# Side-chain replacements in a minibinder against desulfoferrodoxin

Target, desulfoferrodoxin: MAEKMGIYKCEKCGNIVQVLHGEKPPVTCCGKPMERLVENTVDAAVEKHVPVVEKIEGGYKVKVGSTAHPMTSEHYIQWIELTSEDDTFVQRKMLTPDNAPEAVFKTDADKVVAREYCNLHGLWKA

Starting binder: GVALFLQITKDKKGVLVKVYHFPLKPDNTFELDDKNAKSKVLREGESTIIDTVVNGVRLKVRAILKDDIFTVRILENKNLN

In silico complex, binder last:
């Protein structure tokens, strides 16, 4: 699996970083290797996490998921992300529990990848 | 080799962006270390360019926060040698 746009988390301090350029690091933080977060792509029966991407005028609307995910202080989607295979860019909406679990991204990109991070259930990809 | 990592954090005043641009260490690892990071807090409507050179590689990154969407783009990735 390619590591482009890979996301890594420090289990000790909780720092989360994303690779924009470079190859397959082992990357360390707080004296320990960081955990590479593996994207989940298949939903559970009830709680939906896989982003749903809708093409709209001028960009994309992304909802998490096919049924709205909970947004409480203990359990919520922390961000929704859109990236393009054509460009080396990342777009994110950083969310709070007061937000709906959705984002609208303006972009001309024809091919996009959507991900979301749940504070309890990790990283998910459409 | 070199690598570039992005950290994005929600802050009271906006969105904190940190860009880490690292050379590969002799043991073939990258150590996440704030001394090699450049950072900025962006408020709505603000943008910045973070320009770094490590081991003869120049990376320019533009970050912008607009309409509550944070965008980061690599503007330049050039081997200077």

Nothing here is measured in a laboratory: every structure and every effect is a computed prediction.

## Mutant 1

L4F with F70V and V72I, compared with the starting binder, is predicted to enhance affinity for the target. All three positions keep their backbone hydrogen bonds to target strands. Binder V70 adds packing against target R92, while F4 loses the leucine's packing against target L20. Valine suits strands and may fit better beside the arginine, but its contribution is not isolated. This mutant becomes the baseline, the design on which further replacements are made.

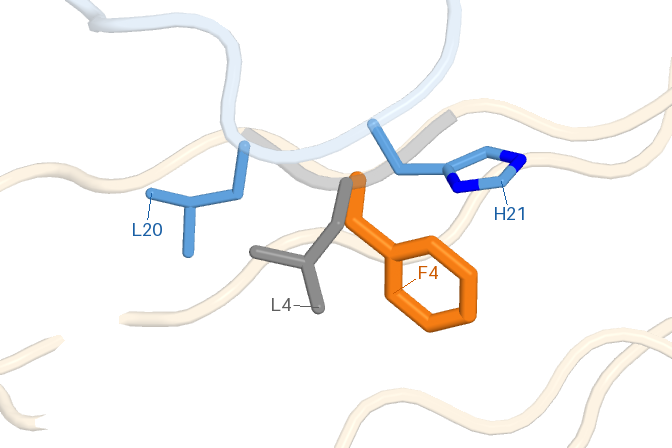
L4F beside target L20 and H21, with the old side chain gray, the new one orange and target residues blue. In every panel, a dashed line is a polar contact in that particular model; the text goes by what most predictions agree on, which may be fewer bonds.

## Mutant 2

F5W with F30E and D68N appears inconsequential for predicted binding, so the baseline stays. Binder W5 reaches target Y8 and P25 in addition to the V17, V19 and V27 patch. In the binder loop, E30 loses packing against target P25 and V27 but retains the backbone pairing, which may explain the tolerance.

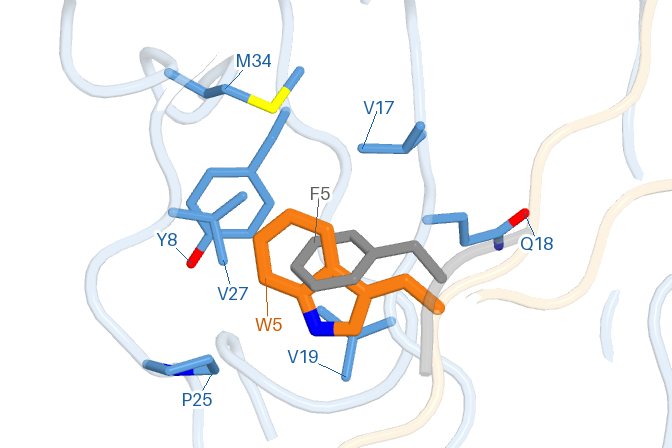
F5W among target Y8, V17, V19, P25 and V27.

## Mutant 3

Relative to the baseline, Q7M with K38I makes the modelled interaction neither stronger nor weaker. Binder M7 trades a hydrogen bond to target N15 for packing against N15 and V17, apparently an even exchange. Binder position 38 has no lasting target contact in either form. Neither replacement is kept.

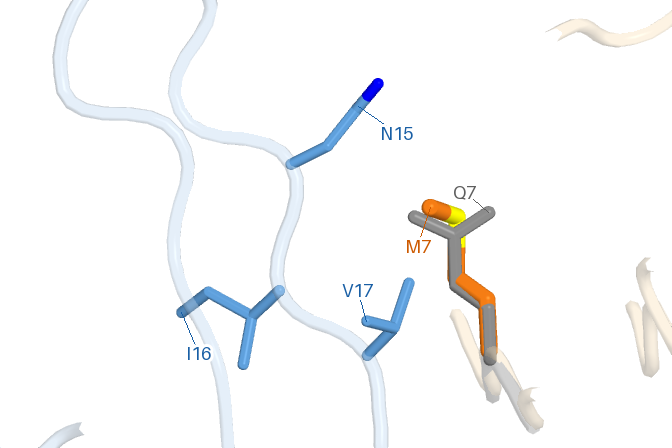
Q7M beside target N15, I16 and V17.

## Mutant 4

L59I with R73K and N77E is predicted to preserve the baseline's affinity and is not adopted. Binder E77 gains a salt bridge with target K4, whereas I59 loses contact with target L20. Binder K73 lies against target F89 as the arginine does. The gain and loss may cancel, or both may be minor.

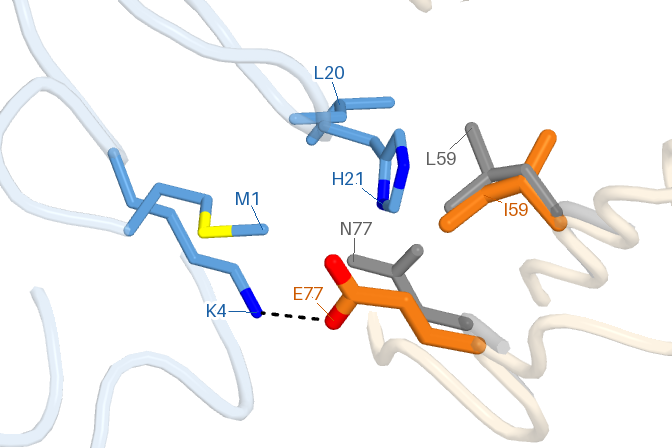
N77E and L59I with target M1, K4, L20 and H21.

## Mutant 5

F5N with F30Y and V57A appears neutral for computed binding, leaving the baseline in place. Although small and polar, binder N5 still contacts target V17 and V19, and binder Y30 covers target V27. Binder A57 no longer reaches target H21, suggesting that this contact is dispensable.

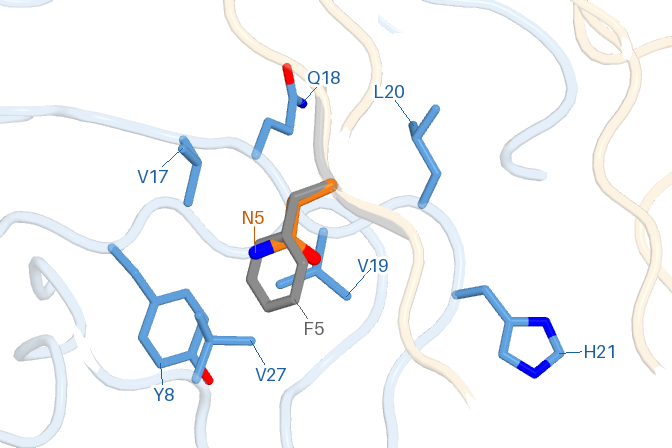
F5N among target V17, Q18, V19 and V27.

## Mutant 6

Relative to the baseline, F30M with D68W leaves the predicted interaction about as strong. Binder M30 gives up packing against target P25 and V27 and the backbone bond to target P26. Binder W68 gains packing against target K93 and a backbone bond to M94, possibly compensating. The pair is not carried forward.

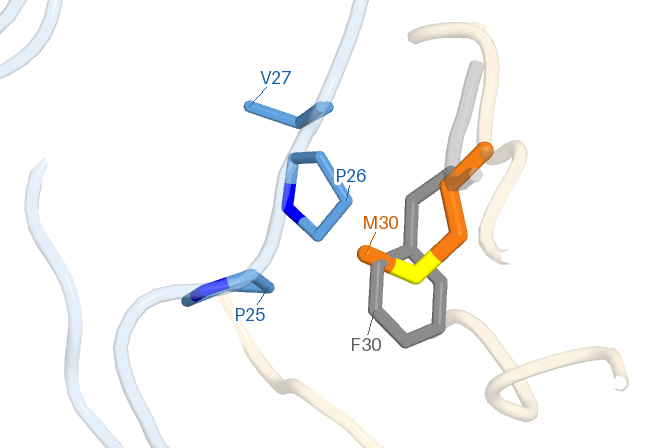
F30M beside target P25, P26 and V27.

## Mutant 7

I69Y with V70E, compared with the baseline, is predicted to reduce affinity and is dropped. Binder Y69 extends to target A103 and V104, hydrogen bonding to the latter's backbone, but E70 loses the valine's packing against target R92. No salt bridge replaces it, so a nearby opposite charge does not guarantee an ion pair. Either replacement could be responsible.

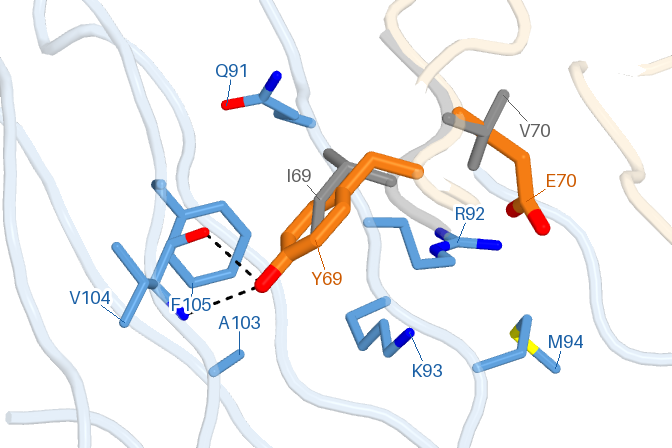
I69Y and V70E with target Q91, R92, K93, A103, V104 and F105.

## Mutant 8

F4L with F5Y and D68L appears to matter little for predicted binding, and the baseline stands. Binder L4 recovers packing against target L20, Y5 reaches target P25, and L68 engages target K93 and M94. Binder F30 meanwhile loses contact with target V27. The added contacts bring no net advantage.

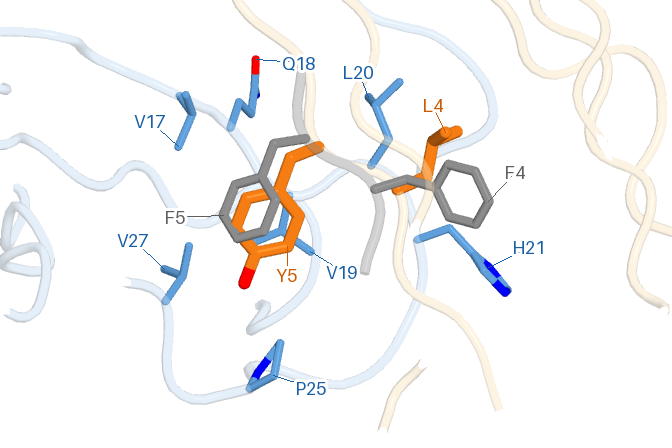
F5Y and F4L with target V17, V19, L20, H21, P25 and V27.

## Mutant 9

Relative to the baseline, L6R with K10A and I72W makes the modelled interaction weaker. Binder R6 loses the leucine's backbone bond to target Q18 and its packing against target L20, while the bulky W72 now contacts both. Backbone pairing with target L20 and H21 passes from binder F4 to A3. The first strand thus seems to slip out of register, perhaps through charge or crowding. The set is discarded.

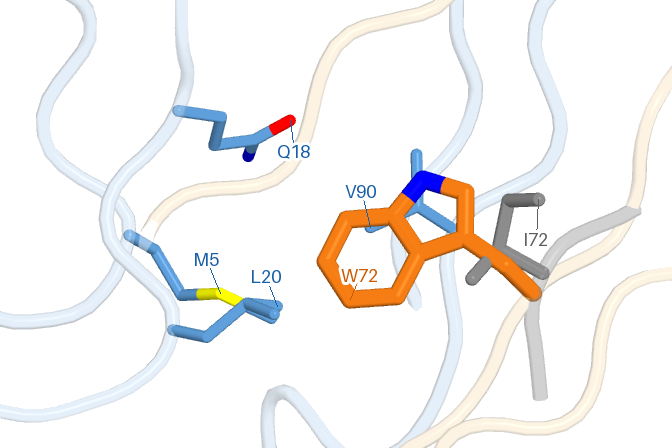
I72W among target M5, Q18, L20 and V90.

## Mutant 10

E31L with D68S and I74V appears inconsequential for computed binding and is not retained. Binder L31 cannot make the glutamate's hydrogen bond to target T28, and S68 only grazes the target. Binder V74, still nonpolar and β-branched, preserves both the packing and the backbone bond with target T88.

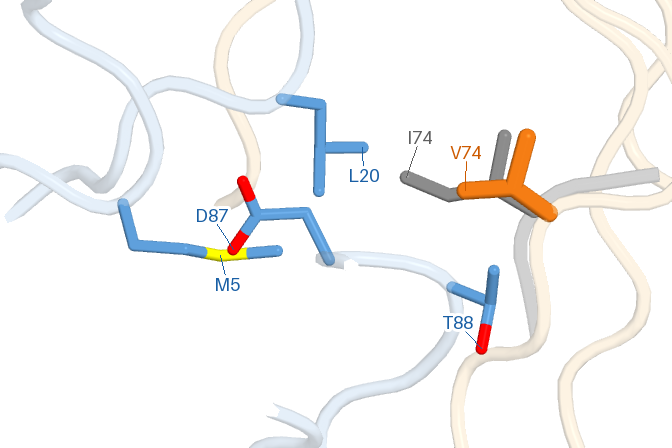
I74V beside target M5, L20, D87 and T88.

## Mutant 11

F30I with V70W is predicted to lower affinity compared with the baseline, which stays. Both positions keep their backbone bonds, but binder I30 loses packing against target P25 and V27, and W70 loses it against target R92. Because mutants 2 and 6 tolerate the same loss at position 30, the tryptophan is the likelier cause.

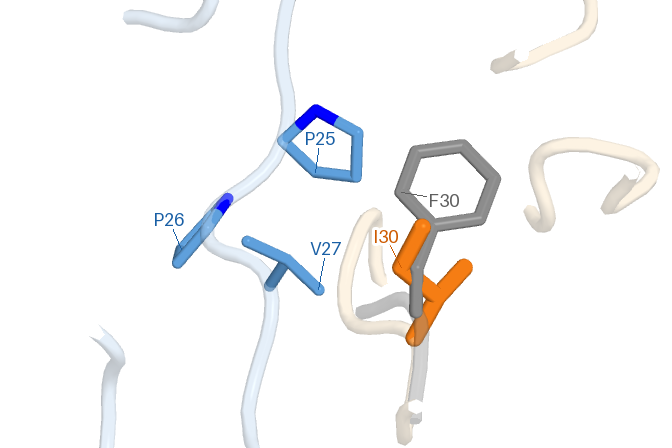
F30I beside target P25, P26 and V27.

## Mutant 12

F5L with I72V appears beneficial to predicted binding, and the pair enters the baseline. Binder L5 keeps contact with target V17, V19 and V27 and adds P25. Binder position 72 returns to its starting valine with its backbone bond to target V90 intact. Leucine may fit the valine-rich patch better than a flat ring, though these small contact changes do not settle the cause.

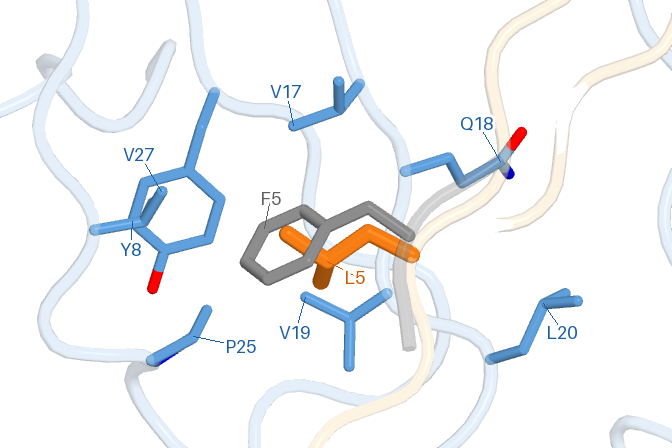
F5L among target V17, V19, P25 and V27.

## Mutant 13

Relative to the new baseline, A3E with D68G and I74Q makes the computed interaction weaker and is set aside. Binder E3 gains packing against target G22 and P25, G68 remains peripheral, and Q74 keeps both interactions with target T88. The contacts do not explain the decline. Glycine's flexibility or the added polarity may contribute.

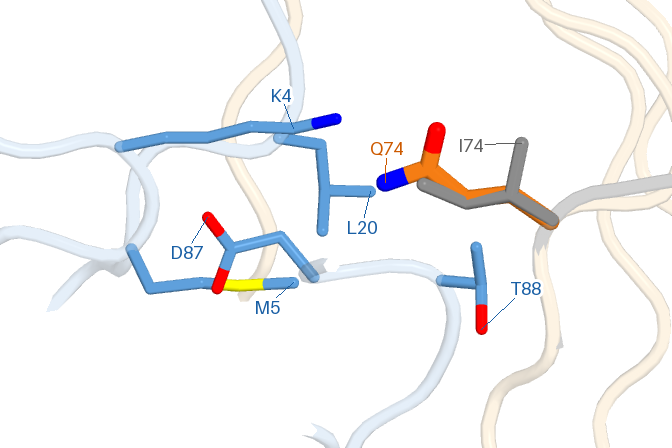
I74Q beside target K4, M5, L20, D87 and T88.

## Mutant 14

K10P with F22L and N77E, compared with the baseline, is predicted to enhance affinity, and all three are carried forward. Binder P10 and L22 maintain contact with target M94 and V27, respectively. Binder E77 adds a salt bridge to target K4 while still hydrogen bonding to target H21. The bridge plausibly helps, but it also forms in the neutral mutant 4, so it cannot take sole credit.

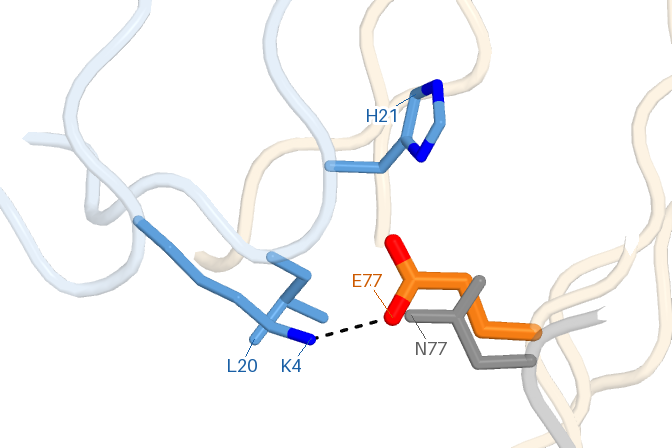
N77E beside target K4, L20 and H21.

## Mutant 15

F4Y with V70Y appears detrimental to modelled binding and is rejected. Binder Y4 reproduces the phenylalanine's contacts with target L20 and H21, whereas Y70 loses packing against target R92. Phenylalanine, glutamate and tryptophan also lack that packing, which suggests a preference for compact valine at binder position 70.

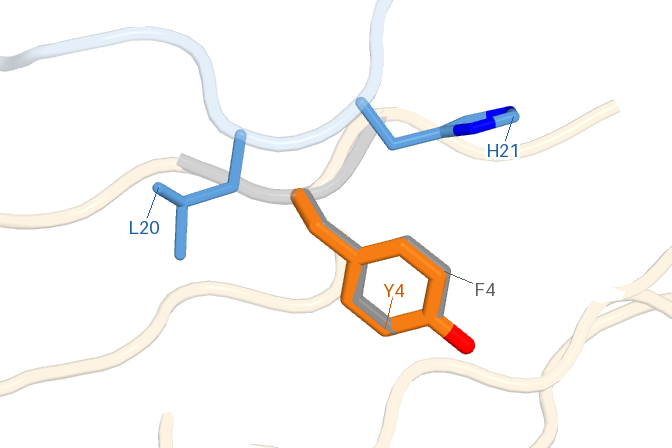
F4Y beside target L20 and H21.

## Mutant 16

Relative to the baseline, L5E with L22F and T71I makes the predicted interaction much weaker. Binder E5 places a carboxylate against target V17, V19 and V27, I71 loses the threonine's hydrogen bond to target Q91, and F22 still contacts target V27. Burying a charge probably costs more than burying the neutral asparagine of mutant 5, although the lost hydrogen bond may also matter. None is kept.

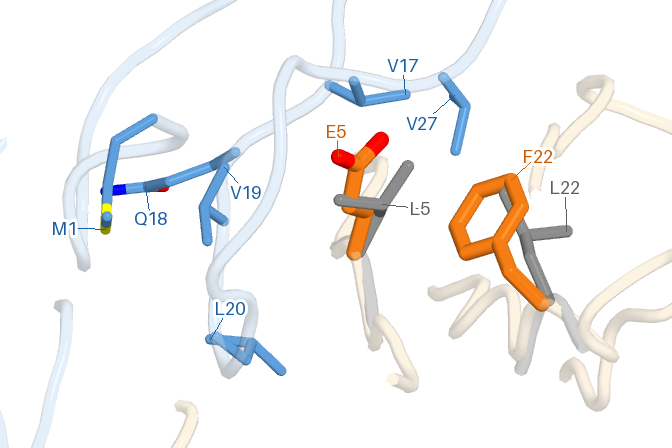
L5E and L22F with target M1, V17, V19 and V27.

## Mutant 17

Q7M with R73Y is predicted to preserve affinity, so the baseline is unchanged. Binder M7 again exchanges a hydrogen bond for packing against target N15 and V17. Binder Y73 rests against target F89, as arginine and lysine do, suggesting that this contact needs no positive charge.

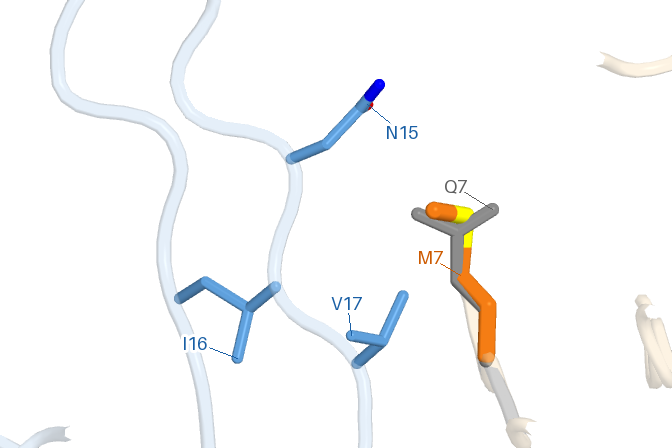
Q7M with target N15, I16 and V17.

## Mutant 18

Q7M with V57F and R73Y appears inconsequential for predicted binding and is not adopted. Only V57F distinguishes it from mutant 17. Binder F57 contacts target H21 just as valine does, so the larger ring offers no evident benefit.

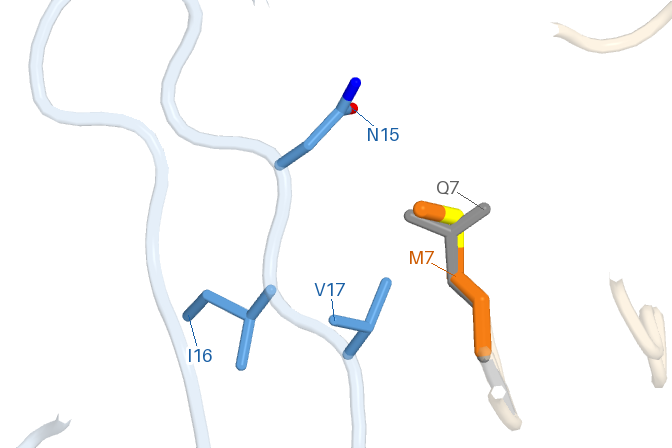
Q7M next to target N15, I16 and V17.

## Mutant 19

Relative to the baseline, V2E with F30V and R73K makes the computed interaction weaker and is dropped. Binder E2 hydrogen bonds to target H21 in place of the backbone bond to target E23. Binder V30 also loses target E23 but keeps P25 and V27, and K73 stays against target F89. Since mutant 4 tolerates R73K, the changes around target E23 are the likelier cause.

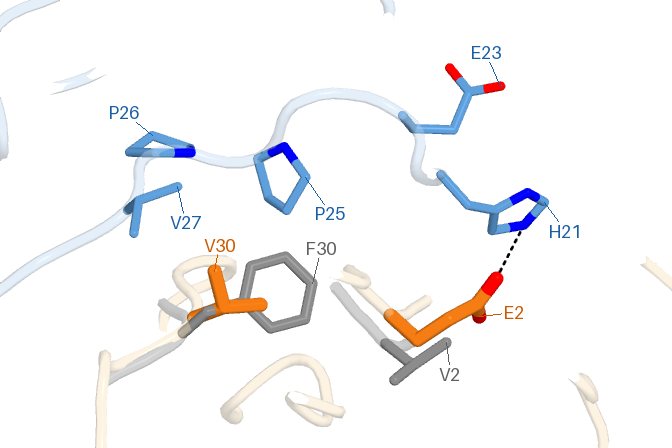
F30V and V2E with target H21, E23, P25, P26 and V27.

## Final design and target preferences

The best design is mutant 14, predicted to bind far better than the start. It carries L4F, F5L, K10P, F22L, F70V and N77E.

Final binder: GVAFLLQITPDKKGVLVKVYHLPLKPDNTFELDDKNAKSKVLREGESTIIDTVVNGVRLKVRAILKDDIVTVRILEEKNLN

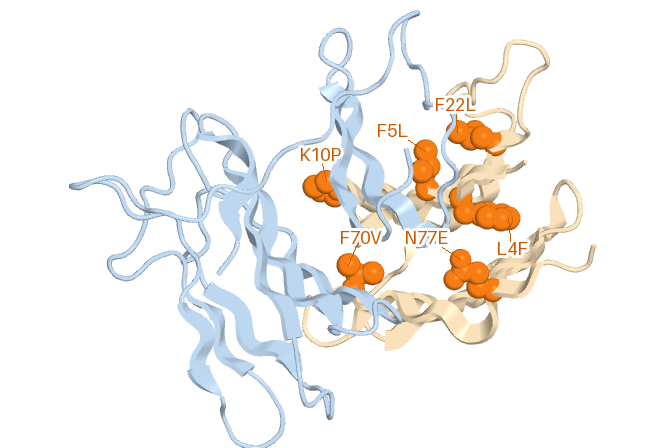
The final complex, with the target pale blue, the binder pale orange and side chains that differ from the start as orange spheres.

The predictions favor a binder that pairs its backbone with two target strands: binder positions 4 and 6 with target Q18, L20 and H21, and binder positions 70, 72 and 74 with target R92, V90 and T88. Binder loop residues F30 and L32 add backbone bonds to target T28 and cover the nonpolar surface nearby.

Side-chain preferences are inferred from combined replacements. On the binder's first strand, the predictions favor phenylalanine or leucine at 4, an uncharged residue at 5, preferably leucine, and leucine at 6 against target L20. On its last strand, they favor valine at 70, threonine at 71 for the hydrogen bond to target Q91, valine or isoleucine at 72 and 74, and possibly glutamate at 77 opposite target K4. Binder positions 7, 57, 68 and 73 accept varied chemistry, as does 30, although both mutants with a β-branched residue there fare worse.

The predictions argue against charge at binder positions 5 and 6, aromatic or acidic residues at 70, and tryptophan at 72. Added contacts do not reliably help, particularly when they come with a shifted strand or lost packing elsewhere.